# Substitutions in a minibinder against a Microbulbifer ribbon-helix-helix protein

The target is a ribbon-helix-helix domain-containing protein from Microbulbifer, possibly a single domain of it. Its site is mostly helical, with hydrophobic side chains among charged ones, and the 94-residue minibinder meets it chiefly through its first and third helices. All structures and outcomes described here are computed, not measured.

Target sequence: MASVIIDGKNADSTRVSISLDEFLWKLVSADFESEADARSWVRQYISTLHTTKGLTAIVRDHCLHRIVKPSLIRRVQGLEAQMDIEEA

Starting binder: DEEDDEEAEKRFVKILISPAEEYIRVYEENPEKFPENREELDKIVKELRKIIKIMKENENDIEKIQQLESSVLKKLAQMIMLFKKRAEKIAKSS

In silico complex, binder last:
């Protein structure tokens, strides 16, 4: 089972390390101009957290929320006039 | 510790399943919008539905859920990338 390791510091300046599934990371990285930008985004999020326990799960949830985008679904659907109903 | 892991995996399943099912529904209701990838998407949807069903039936079995996480993420990633390709083509066509 392959994973990507990201090292950082939490809000208390404690050194931490988290592990993300390779397929989740591939999706997150595709949403940025570079993998380095994706790593910085994750490290910035880690820097706001005051915990070391359960950190991988917290970061994993954050990443998942970023990559599942309702706007992408709507863009593919956009040839249907479904959005007009909600504006009323 | 062990309760923390169980709660984390239950939350992961909740965050994952609803949008995965929405992607599946959109494809199945609009297959004509994916003319170049129809065969690939049909396979992905079939496999993803199977994995999701197992995860729903075993939501309290943390070991089973953990065993399936990479598989569901792999299939969802494949599906999302094909949706991205289609959305890019639509945008270029104006």
């Amino acid at each position: 089972m392959a994973s990507v390791i990201i090292d950082g510091k939490n809000a208390d300046s404690t050194r931490v390390s988290i592990s993300l599934d390779e397929f989740l990371w591939k999706l997150v990285s595709a949403d940025f101009e570079s993998e380095a930008d994706a790593r910085s985004w994750v490290r910035q999020y880690i820097s706001t957290l005051h915990t070391t326990k359960g950190l991988t799960a917290i970061v994993r949830d954050h990443c998942l929320h970023r990559i599942v985008k309702p706007s992408l679904i709507r863009r593919v659907q956009g040839l249907e006039a479904q959005m007009d109903i909600e504006e009323a | 510790d062990e309760e923390d892991d169980e709660e984390a995996e239950k939350r992961f399943v909740k965050i994952l399943i609803s949008p995965a099912e929405e992607y599946i529904r959109v494809y199945e209701e609009n297959p004509e919008k994916f003319p170049e990838n129809r065969e690939e998407l049909d396979k992905i949807v079939k496999e993803l539905r199977k994995i999701i069903k197992i995860m729903k039936e075993n939501e309290n079995d943390i070991e089973k859920i953990q065993q399936l996480e990479s598989s569901v993420l792999k299939k969802l990633a494949q599906m999302i990338m094909l949706f991205k390709k289609r959305a890019e083509k639509i945008a270029k066509s104006s």

Each round modifies the best design so far, called the parent sequence. Substitutions always refer to the binder.

## Round 1: E9V

With E9V, the binder's predicted hold on the target loosens. In the parent, E9 on helix 1 forms a salt bridge with target R60. Valine cannot pair with that charge, which probably explains the loss, although the variant has no reliable pose to inspect. E9 stays.

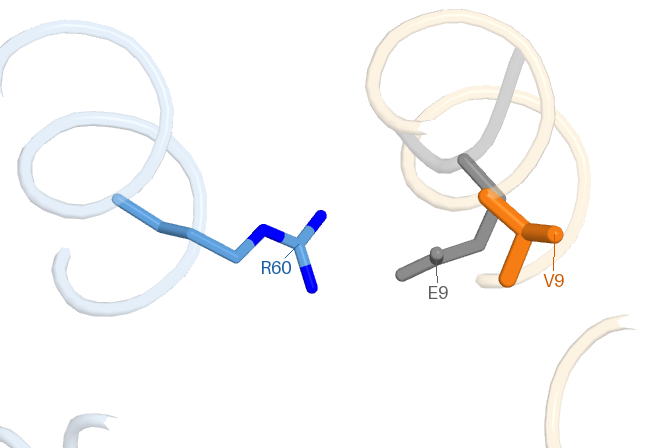
E9V beside target R60, with the old side chain gray, the new one orange and the target's residues blue. These views use one predicted model apiece and draw its polar contacts as dashes; the text follows the consensus of the predictions, so the two can differ.

## Round 2: I15L+A77Y

I15L+A77Y is predicted to be a much stronger binder than its parent. On helix 1, L15 keeps isoleucine's packing against target D61 and L64 but leaves H65. On helix 3, A77 reaches only target L27, whereas tyrosine also covers F23 and K26. Binder K84 gains a salt bridge with target D31. The ring's wider coverage is a plausible cause, though neither substitution is tested alone. Both are carried forward.

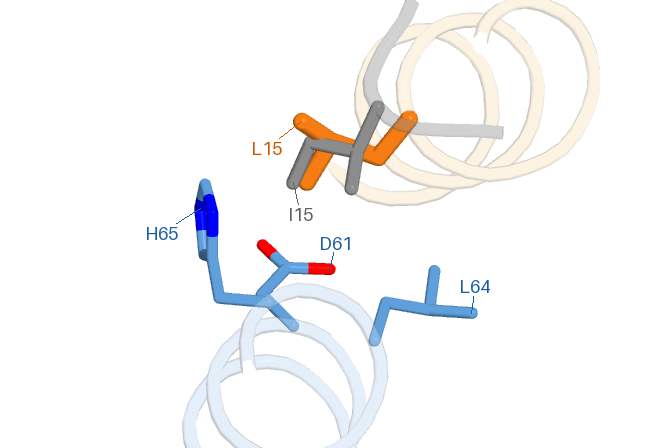
I15L with target D61, L64 and H65.

## Round 3: E32D+Q67R

Compared with the parent, E32D+Q67R is judged about equivalent in predicted binding. Neither the loop position 32 nor position 67 on helix 3 contacts the target steadily, before or after. The parent is retained.

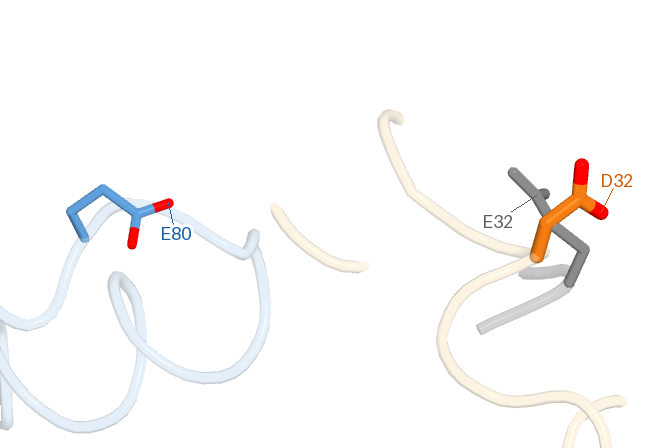
E32D with target E80.

## Round 4: S70H+I80V+R86T+A87I

With S70H+I80V+R86T+A87I, the modelled hold on the target tightens. All lie on helix 3. Like serine, H70 touches target M1 and hydrogen-bonds to D21, but its ring also meets F23. V80 keeps target L27 and adds K69, while T86 gives up arginine's faint contact with target L79. A87 only grazes target L72 and R75; isoleucine rests against both and V76.

Elsewhere, binder P19 reaches target I67, and binder Y23 trades contact with target L72 for hydrogen bonds to the backbone of I67 and K69. The bridge from binder K84 to target D31 disappears. Fuller packing at 70 and 87 may contribute, but the credit cannot be divided. This variant becomes the parent.

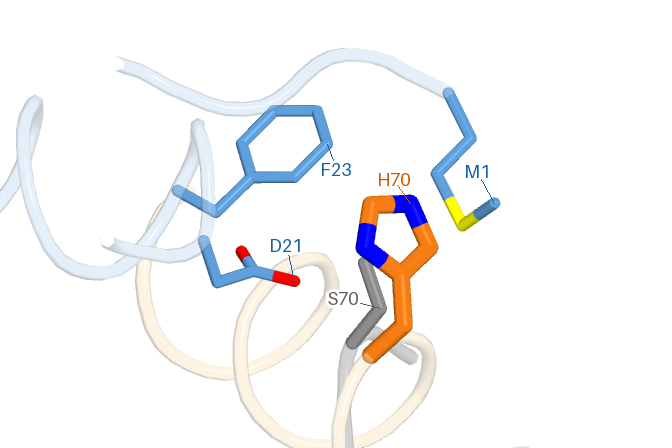
S70H with target M1, D21 and F23.

## Round 5: Y23M+I87W

Y23M+I87W is expected to be a weaker binder than the parent. Methionine, on helix 1, lacks the hydroxyl for tyrosine's hydrogen bonds to the target backbone, and moves from target I73 to L72 and V76. W87 leaves target L72, R75 and V76 for G78, L79 and Q82, and the whole pose shifts. Lost anchoring or an oversized ring could be responsible. Neither substitution is kept.

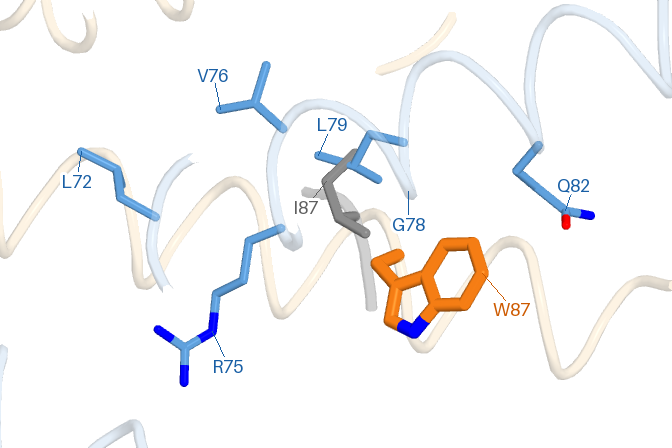
I87W with target L72, R75, V76, G78, L79 and Q82.

## Round 6: D1N+L16D+L73F+L76I

The predicted binding of D1N+L16D+L73F+L76I is judged far worse, and no dependable pose emerges. In the parent, D1 forms a salt bridge with target K53, L16 lies against target L64, L73 against target D21 and L24, and L76 against target L27. Burying aspartate against a leucine is probably costly, but the lost terminal charge and reshaped helix 3 side chains may also matter. The parent stands.

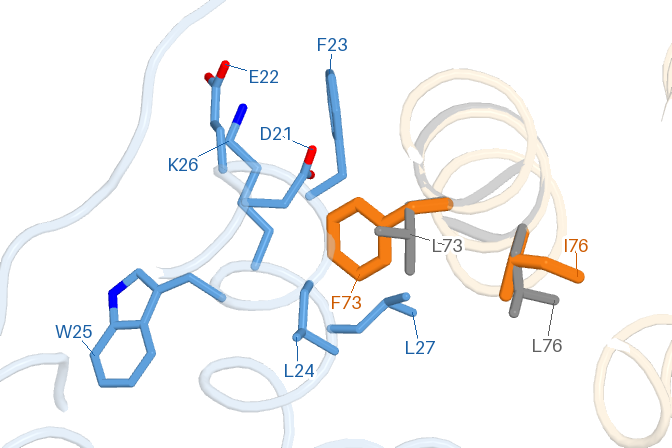
L73F and L76I laid onto the parent's pose, with target residues D21 through L27.

## Round 7: R25H+K84D

With R25H+K84D, the computed hold on the target loosens. H25 loses arginine's marginal contact with target Q77. D84 still touches target L72 but lacks lysine's hydrogen bond to the backbone of target A30. Binder L15 and P19 also lose packing on target L64 and I67, respectively. A carboxylate may be poorly suited to a place near target L72 and the acidic D31, though its effect is not isolated. Both substitutions are dropped.

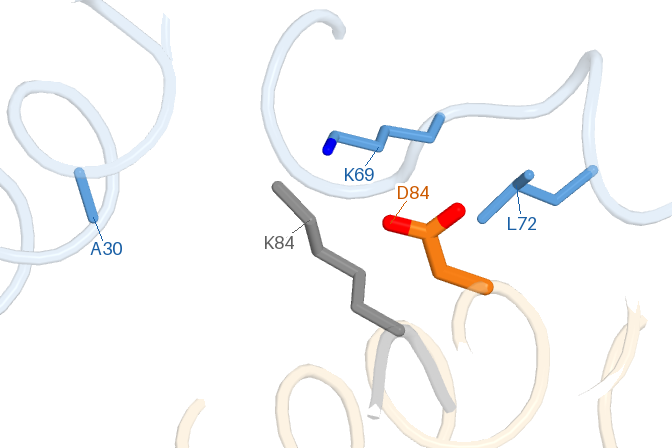
K84D with target A30, K69 and L72.

## Round 8: F12Y+H70V

F12Y+H70V is predicted to be a much weaker binder than the parent. Y12, on helix 1, packs against target R60 and L64 as phenylalanine does, but brings a hydroxyl to a partly hydrophobic surface. V70 retains target M1 while losing F23 and the hydrogen bond to D21. Position 70 shows the clearer damage, although either substitution could contribute. The parent is unchanged.

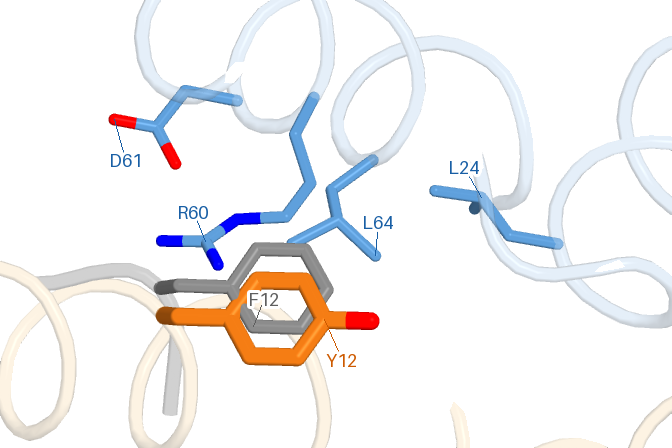
F12Y with target L24, R60, D61 and L64.

## Round 9: A8L+L73I

Against the parent, A8L+L73I is judged far worse in modelled binding. L8 on helix 1 packs against target A57, which alanine only brushes, and binder I73 adds target F23 to leucine's contacts with D21 and L24. These local gains do not explain the result. Further away, binder P19 leaves target I67 and binder Y23 loses its hydrogen bond to target K69, suggesting that helix 1 sits less well. The variant is discarded.

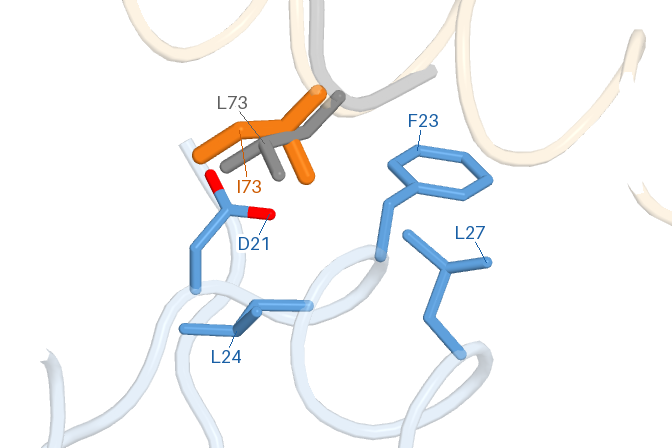
L73I with target D21, F23, L24 and L27.

## Round 10: K84Y

With K84Y, the predicted hold on the target tightens. Tyrosine keeps the contact with target L72, despite losing the hydrogen bond to target A30, and binder D1 no longer pairs with target K53. The contacts alone do not account for the gain; an uncharged ring may simply suit the leucine surface better than lysine or aspartate. K84Y joins the parent sequence.

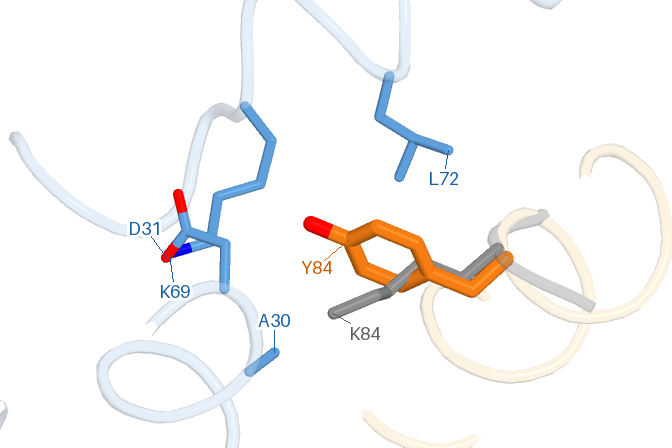
K84Y with target A30, D31, K69 and L72.

## Round 11: Q78E+I90V

Q78E+I90V is expected to bind about as well as the parent. On helix 3, position 78 has no steady contact in either form, while V90 picks up target L79. Binder K33 gains a hydrogen bond to the backbone of target Q77, and binder E22 leaves target I73. These small exchanges may offset each other, and the parent is retained.

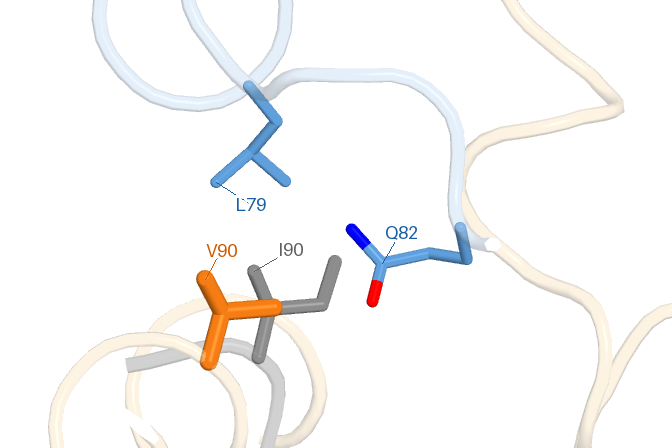
I90V with target L79 and Q82.

## Round 12: K75R

The predicted binding of K75R is judged about equivalent. This helix 3 position keeps its positive charge, and neither side chain steadily engages the target. Lysine stays.

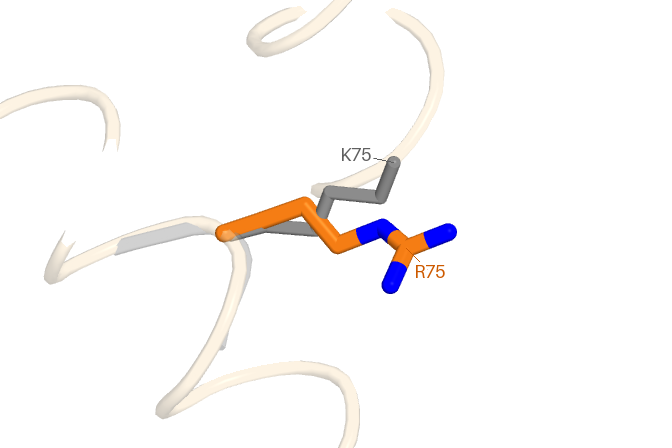
K75R, with no target residue close enough to be drawn.

## Round 13: S94Q

With S94Q, the modelled hold is essentially unchanged. The C-terminal serine has no lasting target contact, and the longer glutamine only skims target Q82, apparently too lightly to matter. It is not adopted.

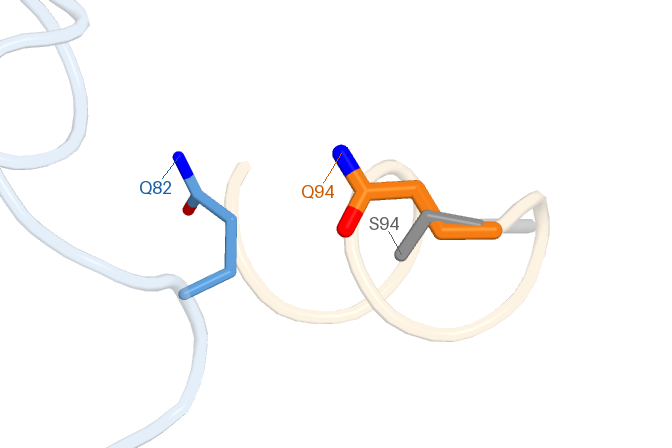
S94Q with target Q82.

## Round 14: Y77L+A91G

Y77L+A91G is predicted to be a much weaker binder, with no trustworthy pose. Leucine removes the ring that spans target F23, K26 and L27. A91 hardly touches target R75, but glycine may destabilize the end of helix 3. Either effect could be at work, and the parent is kept.

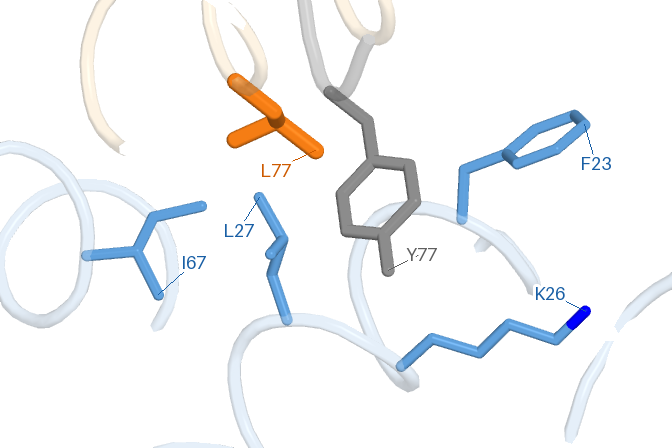
Y77L with target F23, K26, L27 and I67.

## Round 15: S93A

S93A is judged about equivalent to the parent in computed binding. Neither side chain holds a target contact from this position at the end of helix 3. Serine remains.

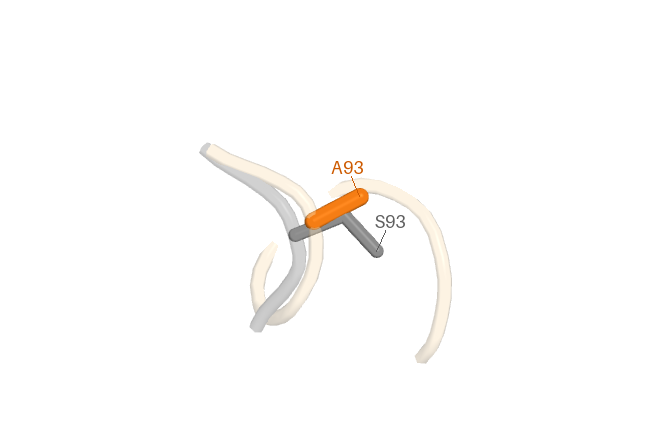
S93A, with no target residue near enough to be shown.

## Round 16: F12W+L16M+K74R+Y77F

With F12W+L16M+K74R+Y77F, the predicted hold loosens greatly. W12 keeps target R60 but exchanges L24 and L64 for A57. The others preserve their partners on the target: M16 meets L64, R74 meets F23, and F77 meets F23, K26 and L27. Tryptophan may be too large for phenylalanine's place between the leucines, though the other substitutions cannot be excluded. None is carried forward.

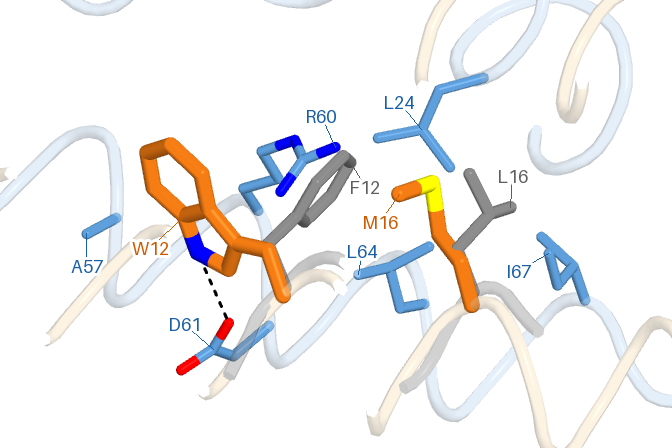
F12W and L16M with target L24, A57, R60, D61, L64 and I67.

## The final design

The best design is the round 10 variant, I15L+S70H+A77Y+I80V+Y84 in brief: relative to the start it carries I15L, S70H, A77Y, I80V, K84Y, R86T and A87I. Its interface is modelled with confidence, and its predicted binding is far better than that of the starting design.

Final binder: DEEDDEEAEKRFVKLLISPAEEYIRVYEENPEKFPENREELDKIVKELRKIIKIMKENENDIEKIQQLEHSVLKKLYQMVMLFYKTIEKIAKSS

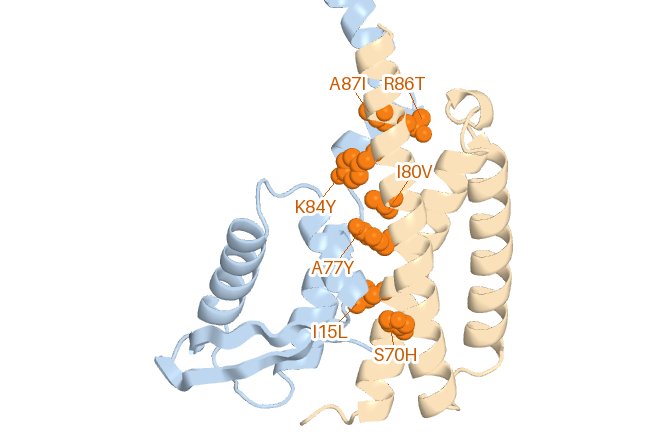
The final complex, with the target pale blue, the binder pale orange and side chains that differ from the start as orange spheres.

## What the target favors

On binder helix 1, the predictions favor an acidic E9 opposite target R60, with R11, never varied, pairing with target D61. Hydrophobic F12, L15 and L16 gather around target L64, and binder Y23 hydrogen-bonds to the target backbone at I67 and K69.

On helix 3, they favor H70, which both bonds to target D21 and packs against F23. Binder L73, L76, Y77 and V80 cover the hydrophobic patch formed by target F23, L24 and L27. Aromatic Y84 and medium-sized I87 lie against target L72, with I87 extending to V76.

The predictions disfavor valine at binder position 9. Less certainly, because these substitutions come in combinations, they argue against aspartate at 16 or 84, larger rings at 12, tryptophan at 87, and replacing Y23, H70, L73 or Y77. The substitutions tried at peripheral positions 32, 67, 75, 78, 90, 93 and 94 make little predicted difference.